# Amino acid swaps in a minibinder against riboflavin kinase

Target, riboflavin kinase from the Microgenomates group (possibly a single domain): MINRWFREKVVKGDGSGKKIGFPTLNLDKQKLEGKIKEGIYACLVRYKKKVYPGVLFYGPRLVKRESHNVLEIYVIDFDKNIYGRKIEYKVKNFIRKVKNFKGTKELREEIAKDVAKTLKLLTNTKV

Starting 90-residue minibinder: MLSPERFSRIFEEYLKETGSPRVALLFAVAQVLREYARRYGKDDTFEERVFERVRERLRALGVGDGKEPSEATLEAIFRAIVEAYEEERR

Predicted structure:
Amino acid sequence: MINRWFREKVVKGDGSGKKIGFPTLNLDKQKLEGKIKEGIYACLVRYKKKVYPGVLFYGPRLVKRESHNVLEIYVIDFDKNIYGRKIEYKVKNFIRKVKNFKGTKELREEIAKDVAKTLKLLTNTKV
Amino acid sequence: MLSPERFSRIFEEYLKETGSPRVALLFAVAQVLREYARRYGKDDTFEERVFERVRERLRALGVGDGKEPSEATLEAIFRAIVEAYEEERR
Repeated sequence: MINRWFREKVVKGDGSGKKIGFPTLNLDKQKLEGKIKEGIYACLVRYKKKVYPGVLFYGPRLVKRESHNVLEIYVIDFDKNIYGRKIEYKVKNFIRKVKNFKGTKELREEIAKDVAKTLKLLTNTKV
Repeated sequence: MLSPERFSRIFEEYLKETGSPRVALLFAVAQVLREYARRYGKDDTFEERVFERVRERLRALGVGDGKEPSEATLEAIFRAIVEAYEEERR
């Protein structure tokens, strides 16, 4: 597990996470490529000297049949438009593998579980 | 042992580490709920329900990153956690 802060610019995504209640920050993946396996991770996000919990997705967008990985972070209880701004993030705990979901309801339910797991894992170890 | 004083200490430690009163409260609540679950063998559904209830209360109270909650507010949040936990135990 890499134990360092990465700094990346937030880019525009397609907005699909926002429609299901979990808006995500889209980030360049190149610094992580080859260093972690695909999956869902607990992470920390730092923005303007404040630290937030996050749920990090690194993997392919299976619904689109694309083979390249994407990097997205849902920052928990963070509702700020920071497109074009830079953030820092630190990968923490692996939560689960990337999954296919049959519908939006199942996706929302799993992400809600990821949020709960993230907070439990991050409070097990100091930030 | 869970107490208002311990909750305040947990909050203060997270505030020092995160710099965000709102995030520090979320972490402190999550830690207290985890301790309850370990002590009383509760499942993840119990933790999720109580945690979500507290998240909604924080949003309704307007606790943000701009100001630190008072000791009275921290005590009120702790009592709300205990009350929610006791209601779920019945």

The site on the target comprised a helix spanning A112 to N124, a strand carrying K50, V51, Y52 and P53, and a loop bearing the acidic D77 and D79. The binder faced it mainly with helices 2 and 3 and nearby loops.

Structures and binding changes alike came from computer prediction, not from experiment. Each step was compared with the working design, the best found up to that point. Residues below belong to the binder unless marked as the target's.

## Step 1: R22N and R34S

Both swaps lay in helix 2, where R22 grazed target D77 and R34 hydrogen-bonded to target K120, T123 and N124. The pair was predicted to be strongly deleterious, leaving no reliable binding mode. Serine may have been too short to replace those bonds, although R22N could also have been responsible.

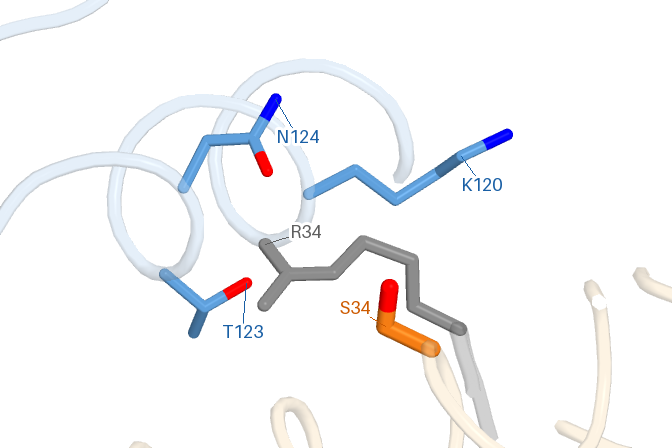
R34S near target K120, T123 and N124, with the old side chain gray, the new one orange and target residues blue. The close-ups each come from a single predicted structure, whose polar contacts are dashed; the text counts only contacts that most of the models share.

## Step 2: R34K and D44Y

These swaps replaced the same hydrogen-bonding R34 and, in helix 3, the D44 that formed a salt bridge with target K120. Predicted binding was much weaker, and the binder could not be placed with confidence. Lysine offers fewer hydrogen-bonding directions than arginine, and tyrosine lacks aspartate's charge; either loss might have mattered.

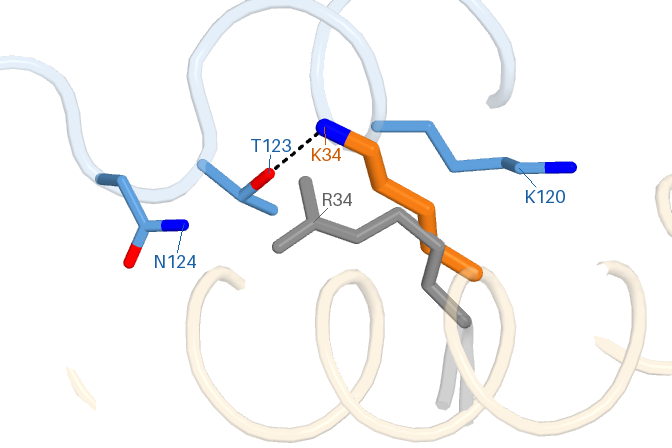
R34K beside target K120, T123 and N124.

## Step 3: D65P

The loop residue D65 hydrogen-bonded to target Y52 and, through its backbone, to target K50. The calculation strongly disfavored proline, yielding no dependable complex. Proline has neither a carboxylate nor a backbone NH and restricts loop shape, so it probably disrupted this attachment.

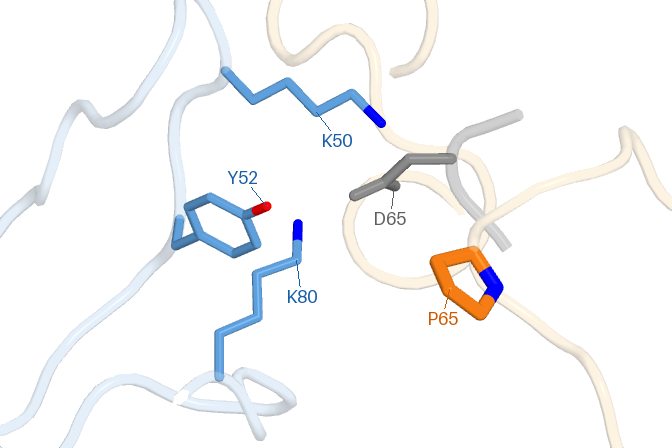
D65P with target K50, Y52 and K80.

## Step 4: E47H and G66D

E47 in helix 3 formed a salt bridge with target K120, while the loop residue G66 had no lasting contact. The variant was far more likely to bind, by the model, and became the working design.

H47 only brushed target K120, but D66 paired with target K50. R59 also gained a salt bridge to target D77, and L26 moved from that residue to target L119. Added charge pairing may have helped, but neither swap was tested alone.

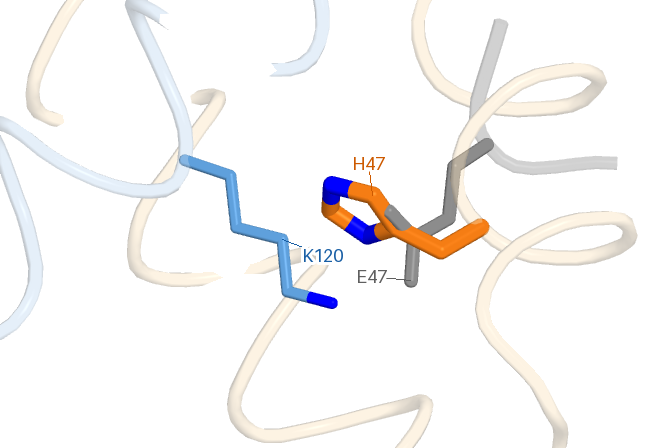
E47H beside target K120.

## Step 5: Y14L and L26S

Y14 in helix 1 rested against target T123, and L26 in helix 2 against target L119. Swapping both was predicted to be highly deleterious, and no credible arrangement emerged. The smaller side chains plausibly left gaps at the interface or within the binder.

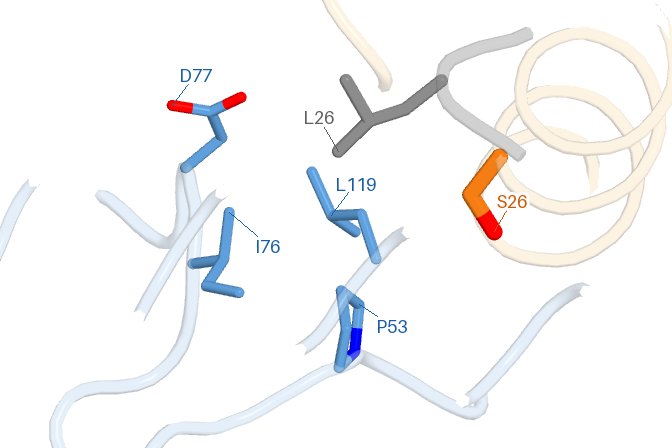
L26S among target P53, I76, D77 and L119.

## Step 6: R34N and D66W

R34 now lay against target K120, and D66 paired with target K50. Predicted binding was far weaker after these swaps. N34 hydrogen-bonded to target T123 and the target K120 backbone, but W66 found no stable partner, and R59 lost target D77. The new hydrogen bonds apparently could not offset the losses.

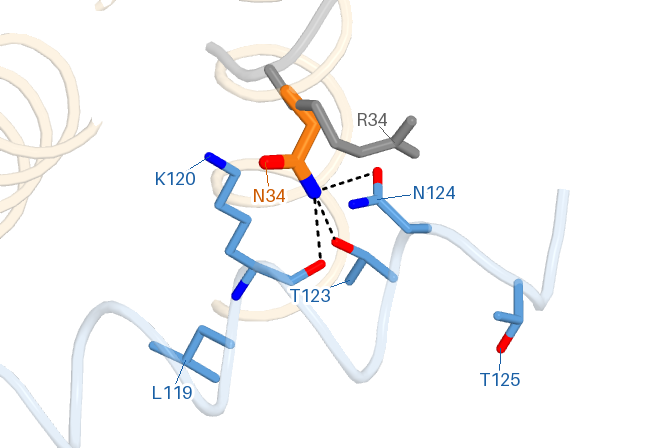
N34 from R34N near target K120, T123 and N124.

## Step 7: S20N

S20, in the loop before helix 2, made glancing contact with target K50. Asparagine was disfavored by the calculation. It leaned on target K50 and hydrogen-bonded to the target V51 backbone, while D65 stopped packing against target Y52. The larger residue may have gained its contacts at a neighbor's expense.

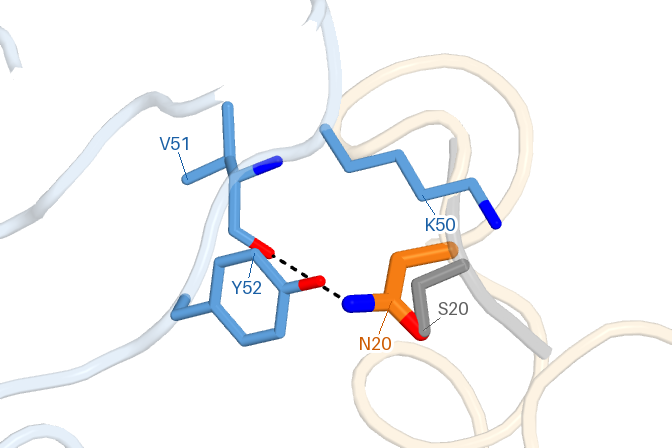
S20N alongside target K50, V51 and Y52.

## Step 8: R22N and R55W

R22 formed a salt bridge with target D79, and R55 in helix 3 with target D77. The variant was much less likely to bind, by the model, which found no convincing placement. Removing positive charges opposite the acidic loop was a likely cause, though tryptophan's bulk may have contributed.

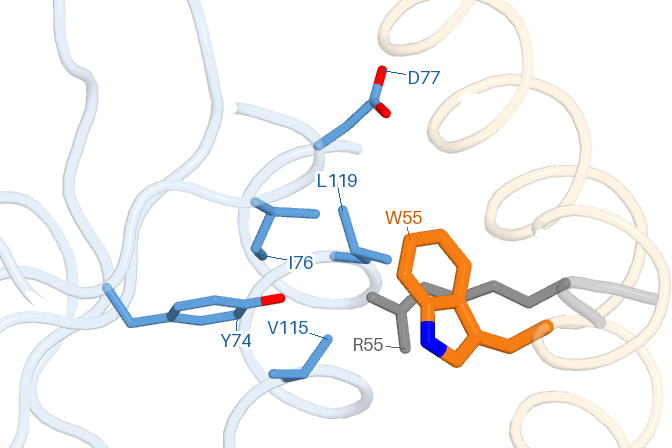
R55W near target Y74, D77 and V115.

## Step 9: F27Y and F51L

F27 in helix 2 nestled among target P53, L119, L122 and T123, while F51 in helix 3 covered target A116 and L119. The pair was strongly disfavored by the calculation, and the complex was left uncertain. A hydroxyl in a largely nonpolar patch, reduced coverage by leucine, or both could explain this.

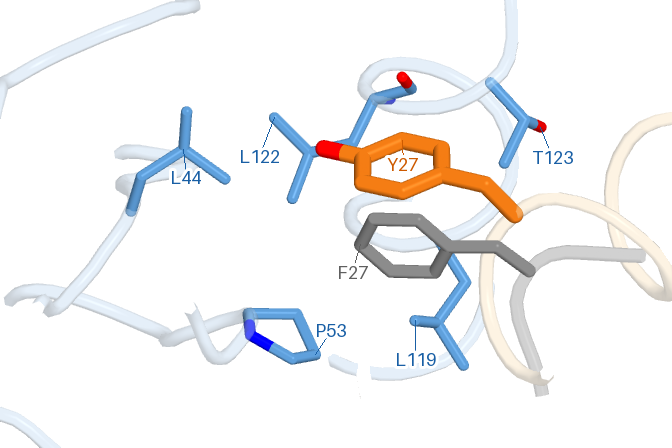
F27Y among target P53, L119, L122 and T123.

## Step 10: R22K and R34A

R22 paired with target D79, and R34 rested on target K120. Predicted binding was weaker with both swapped. K22 hydrogen-bonded to the target D77 backbone and A34 still touched target K120, but D65 lost packing against target K50 and Y52. That loosening may have mattered, though it could not be traced to either swap.

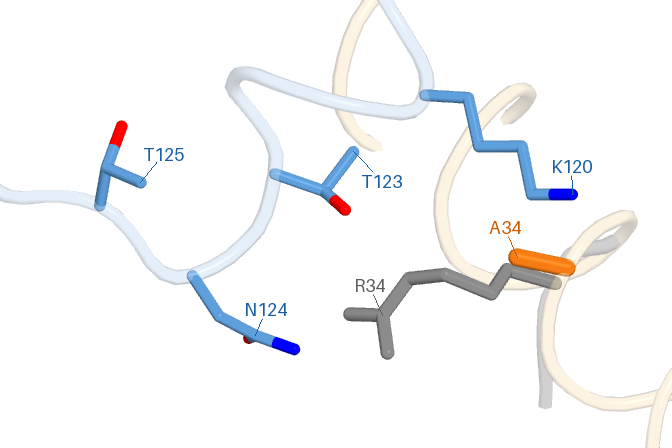
R34A facing target K120, T123 and N124.

## Step 11: V23S

V23 in helix 2 sat against target Y52 and P53. Serine was predicted to be beneficial and entered the working design.

S23 kept contact with target Y52 and hydrogen-bonded to the target V51 backbone, suggesting that a small hydroxyl suited the strand's exposed edge. The salt bridge from D66 to target K50 disappeared, so it was apparently dispensable here.

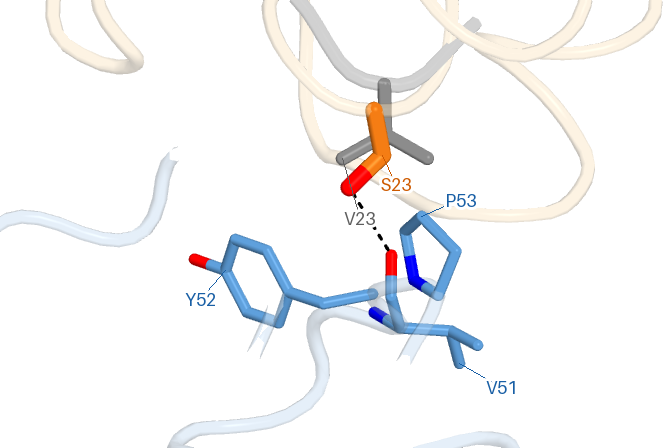
V23S against target V51, Y52 and P53.

## Step 12: F27L

This swap changed only F27, which lay against target P53, L119, L122 and T123. It was predicted to be neutral, and phenylalanine was retained. L27 made only light contacts, including with target L119 and L122. An aromatic ring was therefore apparently unnecessary when the replacement remained hydrophobic.

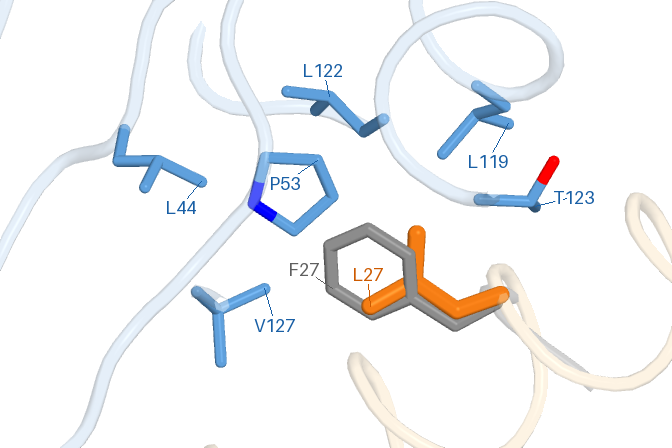
F27L near target P53, L119, L122 and T123.

## Step 13: E48T and I81L

E48 in helix 3 touched target K113 and A116; I81 in helix 4 had no persistent target contact. The calculation favored the pair, and both were carried forward. T48 touched the same residues and L81 stayed off the interface, so the contacts did not explain the gain.

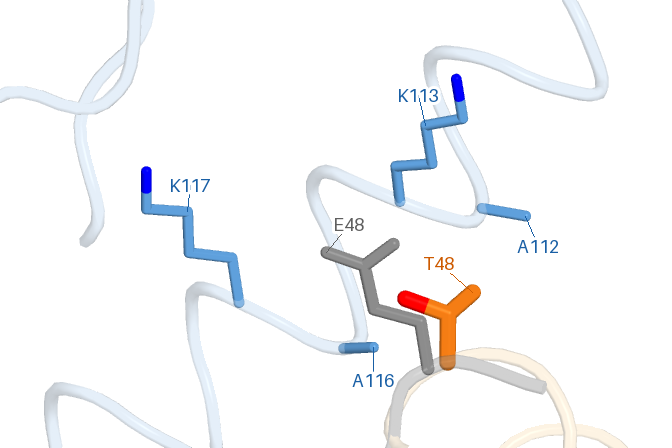
E48T beside target K113 and A116.

## Step 14: R22Y and E52R

R22 now lay against target D77, and E52 in helix 3 against target A112. These swaps were predicted to be strongly deleterious.

The binder shifted: Y22 reached target K50, Y52 and D77, R52 lost contact, and helix 1 met target V127. T18 lost its backbone hydrogen bond to target V51, suggesting that the new contacts poorly replaced the hold on the strand.

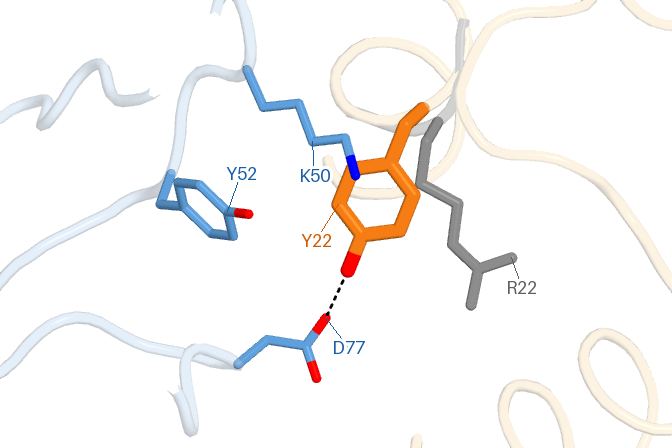
R22Y with target K50, Y52 and D77.

## Step 15: S8K

S8 in helix 1 had no regular contact with the target. Predicted binding was essentially unchanged by lysine, and the swap was not kept. K8 also stayed clear of the target, which probably explained the lack of effect.

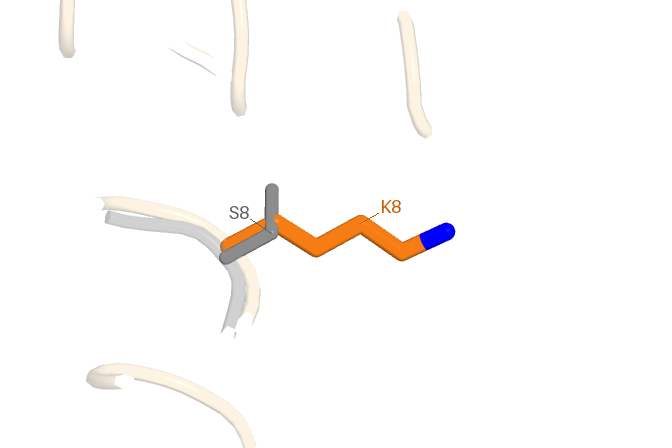
S8K, with no target residue close enough to be drawn.

## Step 16: F27E and E52L

F27 occupied the patch around target L119, and E52 touched target A112. The variant was far less likely to bind, by the model, and had no well-defined position. Burying a carboxylate among nonpolar groups is costly, making F27E the likelier cause, although E52L was not tested separately.

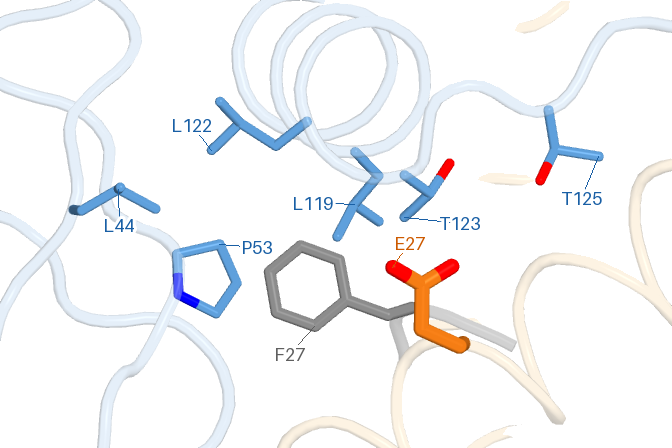
F27E among target P53, L119, L122 and T123.

## Step 17: R22K and Y85M

R22 rested on target D77, while Y85 in helix 4 made no sustained target contact. Predicted binding was stronger, and both swaps joined the working design.

K22 hydrogen-bonded to the target D77 backbone and formed a salt bridge with target D79. M85 remained off the interface, and F51 gained contact with target V115. Lysine plausibly suited the acidic loop, but R22K had also been part of the disfavored pair in step 10, so its own contribution remained uncertain.

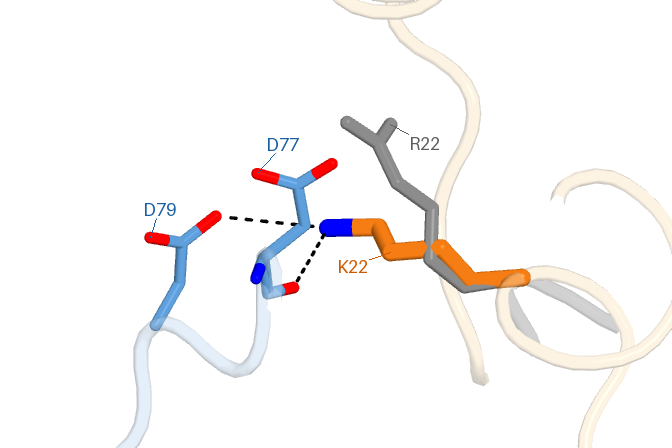
R22K beside target D77 and D79.

## Step 18: L26I and H47E

L26 skimmed target P53, I76, D77 and L119, and H47 lay against target K120. The pair was predicted to be deleterious and was not kept. I26 packed more closely and E47 restored the salt bridge to target K120, but F51 lost target A116 and R55 lost target V115. Disturbed packing along helix 3 may have outweighed the gains.

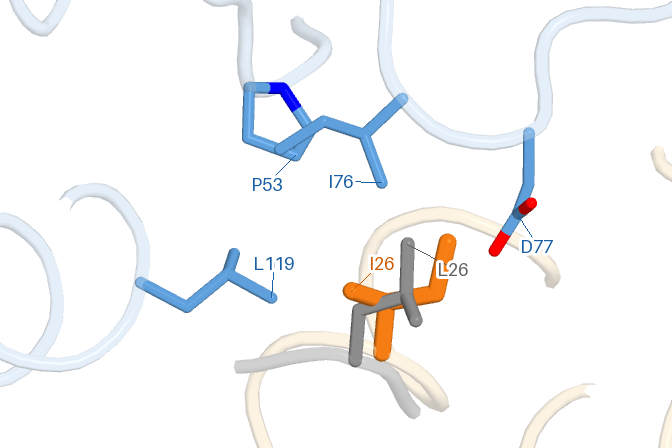
L26I among target P53, I76, D77 and L119.

## The resulting design

The best design came from step 17 and carried R22K, V23S, E47H, E48T, G66D, I81L and Y85M. Its interface was modelled with confidence, and its predicted binding was far stronger than at the start.

Final sequence: MLSPERFSRIFEEYLKETGSPKSALLFAVAQVLREYARRYGKDDTFHTRVFERVRERLRALGVGDDKEPSEATLEAIFRALVEAMEEERR

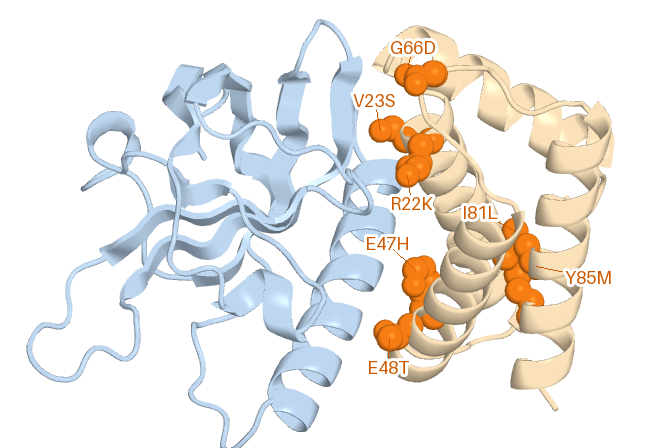
The final complex, with the target pale blue, the binder pale orange and side chains that differ from the start as orange spheres.

## What the target wants from a binder

The predictions favored a hydrophobic center, with F27, A30 and F51 gathered around target L119. Leucine was tolerated at position 27, whereas pairs introducing tyrosine or glutamate there fared badly.

Along the target strand, they favored a backbone hydrogen bond from T18, small serines at positions 20 and 23, and aspartate at 65. Single swaps supported the serines and the aspartate, arguing against asparagine at 20 and proline at 65.

Opposite the target's acidic loop, the favored design placed positive side chains at 22, 55 and 59. Around target K120 it held R34, D44 and H47. Every variant that replaced R34 or removed the charge at 22 was disfavored, though always alongside another swap. Overall, the predictions favored preserving this arrangement and avoiding new hydrogen bonds or salt bridges that came at the cost of neighboring contacts.